Scientist: The target is the putative Se/S carrier protein-like domain-containing protein from Eubacteriales.

Its sequence is: MSSSIYVITFNSTHHAIRFEKILKELNFVITTIPTPREISSSCGLSIKFEEKAFEDIKFNIKKFDIEYYGIFKVTKLNNGKKEILKLS

The starting minibinder is: PPLSPDLKRQLHRLMVDWYKKASLEERRDFLEYSLTGFPPDEQDVVRAFHKRAAEIDVEDAAAQ

A model of the two together, with the target as the first chain:
Amino acid sequence: MSSSIYVITFNSTHHAIRFEKILKELNFVITTIPTPREISSSCGLSIKFEEKAFEDIKFNIKKFDIEYYGIFKVTKLNNGKKEILKLS
Amino acid sequence: PPLSPDLKRQLHRLMVDWYKKASLEERRDFLEYSLTGFPPDEQDVVRAFHKRAAEIDVEDAAAQ
């Protein structure tokens, strides 16, 4: 149940750091984490955020014209496998 | 075009801050991943991070 995380991934470290800074300034609850290995983006750091913030995150991506690779829901299954769902 | 010096410093800080809070297995995994998970122009940051990470590992072991 609480085994899912939401991440924004990038192909540029520049965009990752800039969006992290923007979201922090807007008081989003976020954490910078290593990009899940199952996601083939070229930036090794991603932004983890809360599910309830997803619509606001999407709004700010458009508002600030943020380039990103994808937004994913990553669920750790009981059998040790991960389910990767691309949301955007 | 490479990251600015300020952005490289910020990248290094983010990597170190995460590493300090990571479990031993997470640390080992990321050290391996970081060799290929960042573009070539950021490899100077990765090398500096690896040096700092080794210091953190020694400090943590000494504190045990």

Nothing here is measured in a lab; the structures and the effect of each change are computed predictions.

What does L3K/L11F do, in the binder's opening loop and first helix?

Colleague: It is predicted to be harmful, so the start remains the running best. Binder Leu3 originally rests against target Thr13 and His14, and binder Leu11 against target Thr13 and Leu45. The new design has no reliable pose. Added charge or aromatic bulk may spoil the fit, but neither change can be singled out.

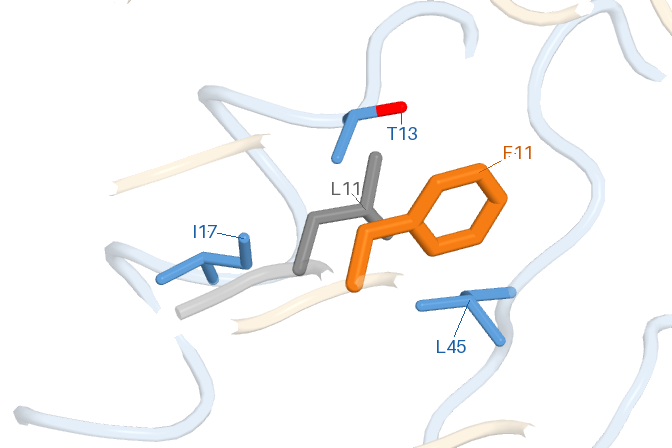
L11F, with the old side chain in gray, the new one in orange, and target Thr13, Ile17 and Leu45 in blue. In every panel, a dashed line is a polar contact in that particular model; the discussion ignores those that don't recur across predictions.

Scientist: What about F38Y, in the loop between the binder's second and third helices?

Colleague: It scores below the start and is dropped. Binder Phe38 lies against target Gly44 and Leu45. Tyrosine adds a hydroxyl that may be awkward to bury there, though its pose is too uncertain to confirm that.

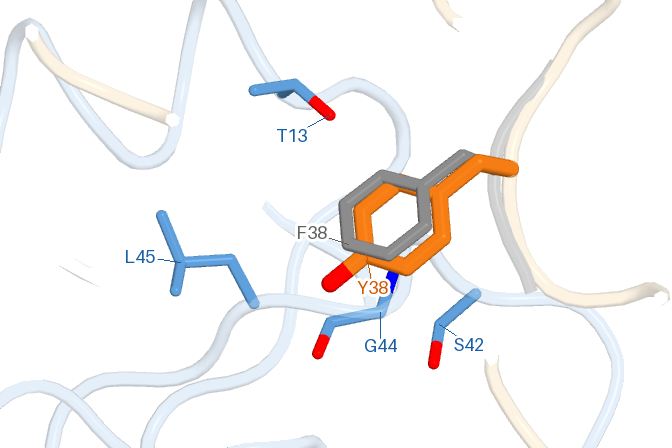
F38Y, shown with target Thr13, Ser42, Gly44 and Leu45.

Scientist: How does L7E fare, in the first helix?

Colleague: It is predicted to improve binding and becomes the running best. Binder Leu7 leans on target His14 and Ile17, whereas glutamate hydrogen-bonds to His14. A polar partner may suit that histidine better than a hydrocarbon does. Target Glu20 also gains a hydrogen bond from binder Gln10 and contact with binder Leu14.

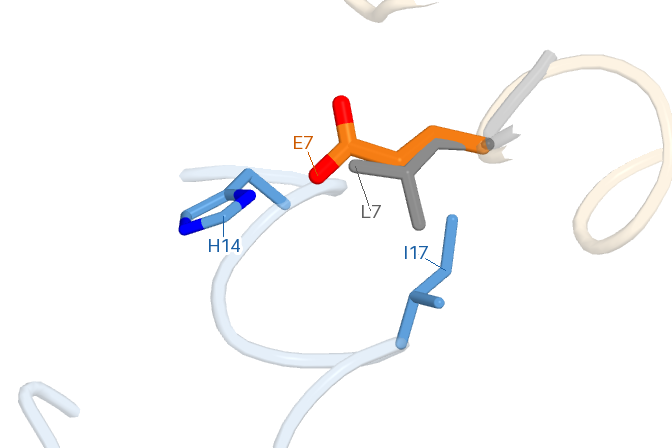
L7E, shown with target His14 and Ile17.

Scientist: With Glu7 in the binder, what does L3F do?

Colleague: It is predicted to be strongly deleterious, so leucine stays. Binder Leu3 fits against target Thr13 and His14, but with phenylalanine the binder cannot be placed reliably. Both are hydrophobic, which suggests that size or shape matters here.

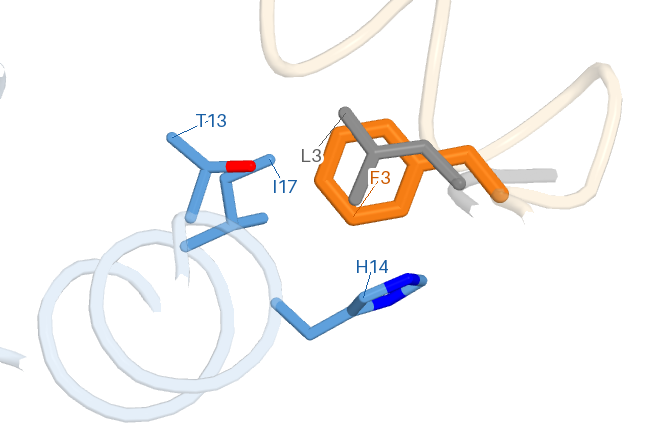
L3F, shown with target Thr13, His14 and Ile17.

Scientist: And L3D/F30M, which also involves the second helix?

Colleague: That design scores far below the running best and is discarded. Aspartate puts a charge where binder Leu3 meets target Thr13 and His14, while methionine replaces the ring of binder Phe30, which covers target Pro34 and Leu45. Either could cost nonpolar contact, but no dependable pose emerges and their effects cannot be separated.

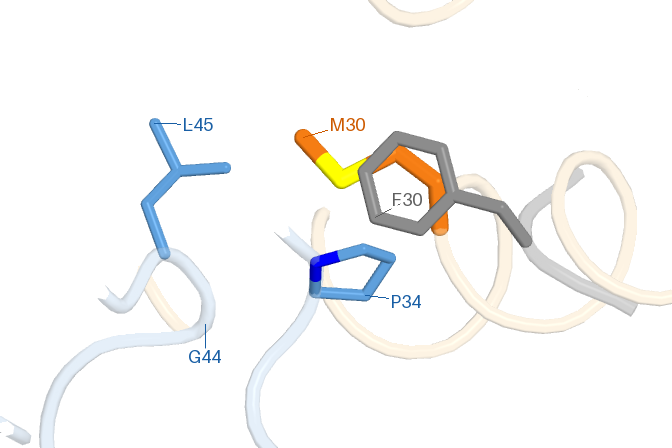
F30M, shown with target Pro34, Gly44 and Leu45.

Scientist: What happens with E7Q?

Colleague: It is predicted to be neutral, and the binder keeps Glu7. Glutamine preserves the hydrogen bond to target His14 and adds contact with target Ile17. Taken with the leucine comparison, this suggests that hydrogen bonding matters more here than negative charge.

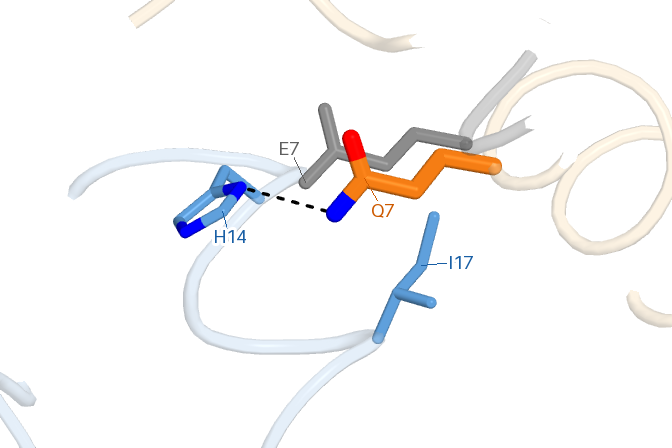
E7Q, shown with target His14 and Ile17.

Scientist: P1N/P40G replaces prolines at the binder's N-terminus and in its third helix. How does it do?

Colleague: It is predicted to be helpful, and both changes carry forward. Neither position holds a consistent target contact before or after. Elsewhere, binder Asp29 gains a salt bridge to target Arg37, and the backbones of binder Gly37 and target Gly44 form a hydrogen bond. Removing a rigid proline may let the nearby loop settle, but neither change can be credited alone.

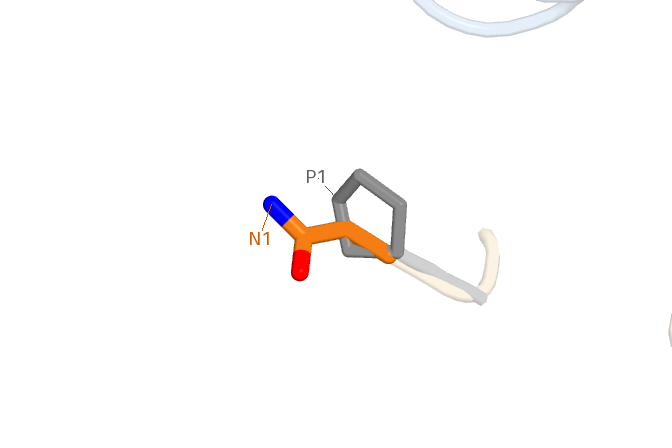
P1N, with no target residue near enough to be drawn.

Scientist: What does Q10M/F30L do on that background?

Colleague: It is predicted to impair binding severely and is not kept. Binder Gln10 touches target Ile17, and methionine reaches target Glu20 as well. Binder Leu30 keeps the phenylalanine's contact with target Pro34 but misses Leu45, which binder Leu11 also loses. New contacts, from binder Leu14 to target Leu45 and binder Trp18 to target Thr32, apparently do not compensate. The missing ring is a plausible cause, though this pair does not isolate it.

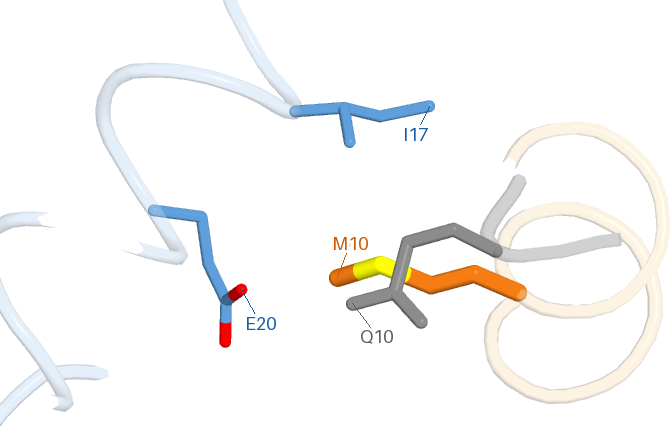
Q10M, shown with target Ile17 and Glu20.

Scientist: How about Q10I by itself?

Colleague: It is predicted to be harmless, leaving the running best unchanged. Isoleucine sits against target Ile17 as glutamine does, so the amide seems dispensable. Binder Glu32 gains a salt bridge to target Arg37 while the backbone bond to target Gly44 disappears, and these may offset each other.

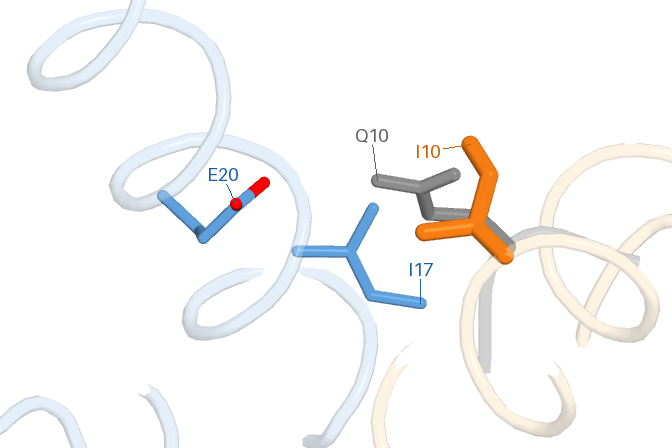
Q10I, shown with target Ile17 and Glu20.

Scientist: What comes of L14V/E42D, in the first and third helices?

Colleague: It scores far below the running best, so neither change stays. Binder Leu14 spans target Glu20 and Thr32, and binder Glu42 both touches and hydrogen-bonds to target Thr13. Each replacement is one carbon shorter and might fall short of its partners. With no trustworthy pose, that remains a guess.

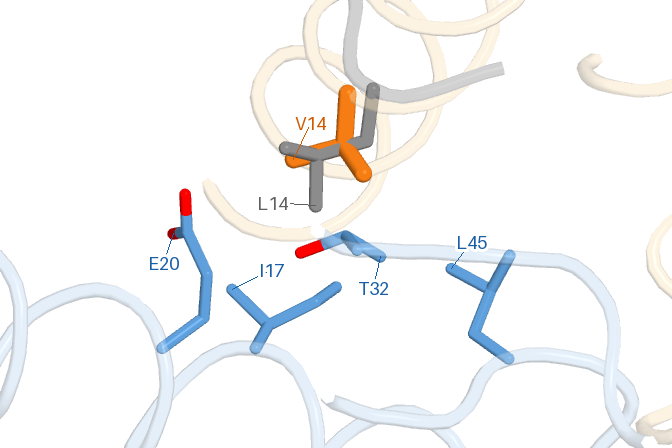
L14V, shown with target Ile17, Glu20, Thr32 and Leu45.

Scientist: And L14I, which moves the side chain's branch point?

Colleague: It is predicted to be deleterious, and leucine remains. Isoleucine still meets target Glu20 and Thr32, so its own contacts do not explain the result. However, binder Arg13 now approaches target Lys24, another positive charge, and the backbone bond to target Gly44 is lost. Branching nearer the backbone may shift how the binder sits.

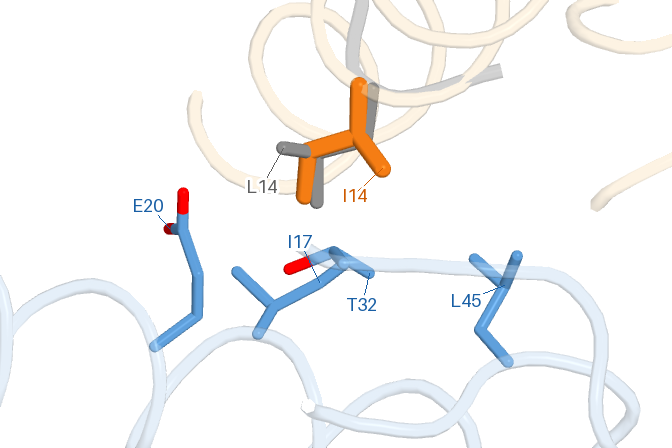
L14I, shown with target Ile17, Glu20, Thr32 and Leu45.

Scientist: What is the effect of F30I?

Colleague: It is predicted to be very harmful and is dropped. Where binder Phe30 covers target Pro34 and Leu45, isoleucine only grazes Pro34. Binder Leu11 loses target Leu45, and binder Asp29 loses its hydrogen bond and salt bridge to target Arg37, although binder Trp18 gains hydrogen bonds to target Thr32. This single change suggests that the ring seats much of the interface, consistent with the paired designs carrying methionine or leucine there.

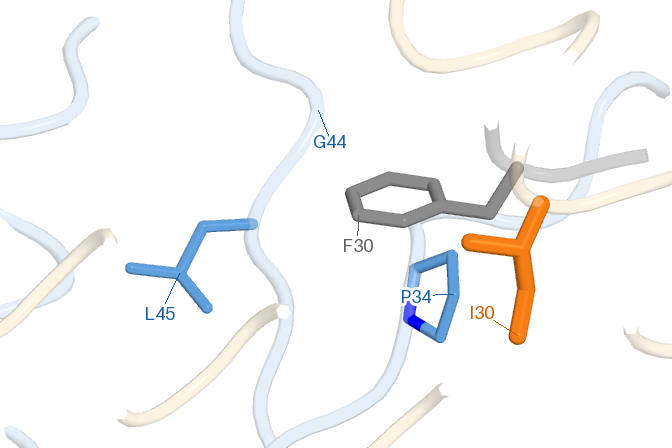
F30I, shown with target Pro34, Gly44 and Leu45.

Scientist: How does E42Q compare with the running best?

Colleague: It scores below it, so the binder keeps Glu42. Glutamine touches and hydrogen-bonds to target Thr13 just as glutamate does, but the backbone bond between binder Gly37 and target Gly44 goes. The charge may help position that region; the direct contacts offer no explanation.

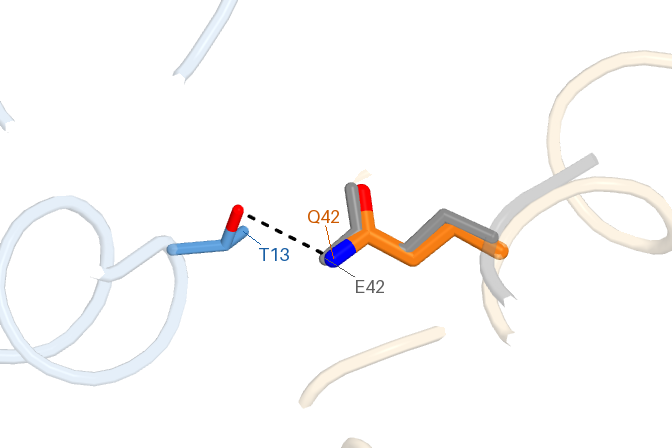
E42Q, shown with target Thr13.

Scientist: What about G37A, in the loop before the third helix?

Colleague: It is predicted to be beneficial and gives a new running best. Binder Ala37 makes the same backbone hydrogen bond to target Gly44 as glycine, so no new contact accounts for the gain. Alanine allows fewer backbone conformations and may steady the loop in a shape that suits the bond.

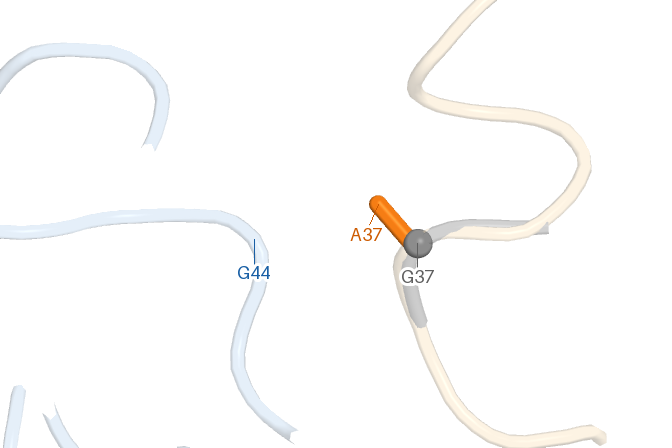
G37A, shown with target Gly44.

Scientist: With that alanine next door, what does F38Y do?

Colleague: It is predicted to impair binding greatly, so phenylalanine stays. Binder Phe38 contacts target Gly44 and Leu45. Tyrosine keeps Gly44 and hydrogen-bonds to its backbone, but gives up Leu45. Binder Leu14 also loses target Glu20, while binder Tyr33 gains target Pro34. The added hydrogen bond seems a poor trade for hydrophobic packing.

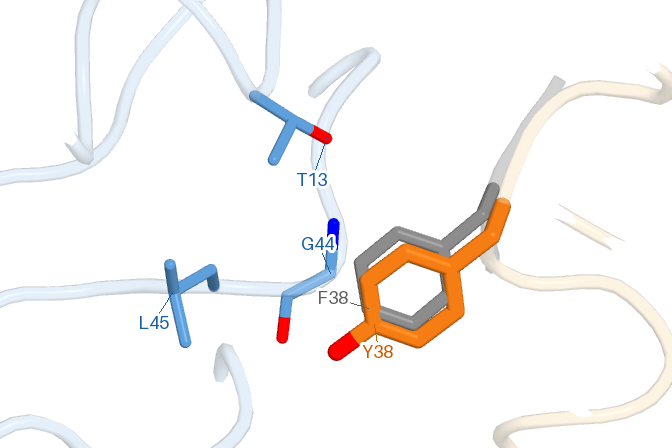
F38Y, shown with target Thr13, Gly44 and Leu45.

Scientist: How does M15Y turn out, in the first helix?

Colleague: It scores far below the running best and is set aside. Binder Met15 only brushes target Leu45, whereas tyrosine presses against both Gly44 and Leu45. Other contacts appear too, but binder Ala37 loses its backbone bond to target Gly44 and binder Phe38 loses target Leu45. The bulky ring probably competes with the binder's own loop for that patch.

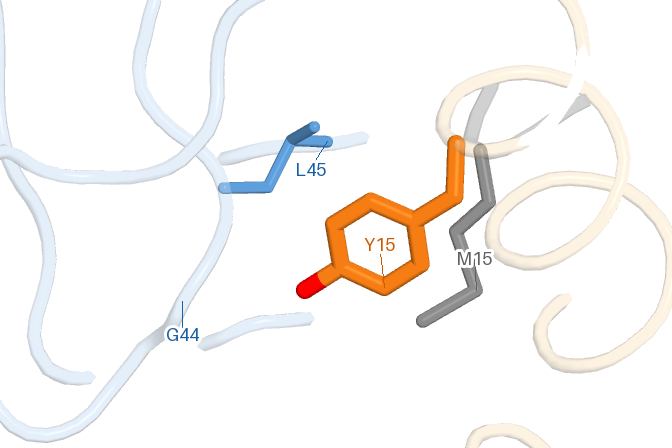
M15Y, shown with target Gly44 and Leu45.

Scientist: And Y33F, in the second helix?

Colleague: It is predicted to be neutral, and tyrosine is retained. Binder Tyr33 hydrogen-bonds to the backbone of target Thr35 and lies against target Arg37 and Gly44. Phenylalanine lacks that bond but touches all three, while binder Leu14 loses target Glu20. The hydroxyl appears optional when the ring remains.

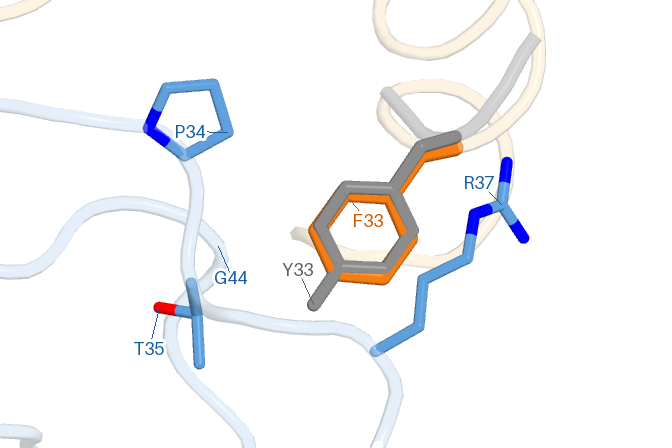
Y33F, shown with target Pro34, Thr35, Arg37 and Gly44.

Scientist: Which design is best overall?

Colleague: The one carrying P1N/L7E/G37A/P40G, which scores far above the start and has a confidently predicted interface.

Its sequence is: NPLSPDEKRQLHRLMVDWYKKASLEERRDFLEYSLTAFPGDEQDVVRAFHKRAAEIDVEDAAAQ

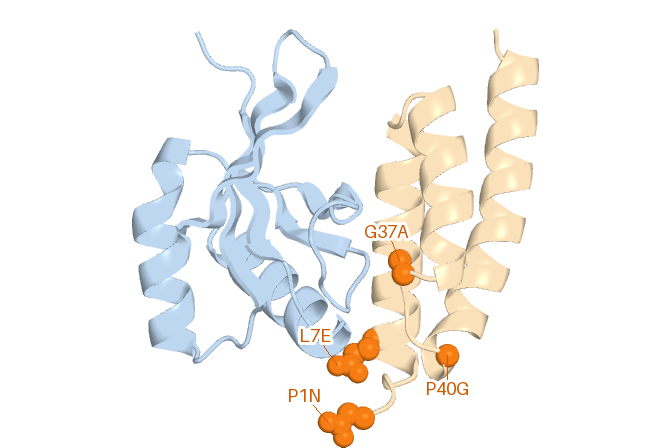
The whole final complex, with the target pale blue, the binder pale orange, and the side chains changed by P1N/L7E/G37A/P40G as orange spheres.

Scientist: So what does this target want from a binder?

Colleague: The predictions favor a closely fitted hydrophobic center. Binder Phe30 and Phe38 cover the patch formed by target Pro34, Gly44 and Leu45, with binder Trp18 on target Ile33 and Pro34. Leucines suit binder positions 3, 11 and 14, the first two around target Thr13 and the third at target Glu20 and Thr32. Either tyrosine or phenylalanine serves at binder position 33, and glutamine or isoleucine at 10.

Around that center, they favor a hydrogen-bonding side chain at binder position 7 for target His14, glutamate at 42 for target Thr13, and alanine at 37 with its backbone bonded to target Gly44. Binder Asp29 and Arg13 form modelled salt bridges to target Arg37 and Glu20, though neither is varied.

They disfavor replacing the ring at binder position 30 with an aliphatic side chain, adding a hydroxyl at 38, branching near the backbone at 14, and placing bulky aromatics at 3 or 15. Extra contacts appear to be worth little when they disturb the packing on target Leu45.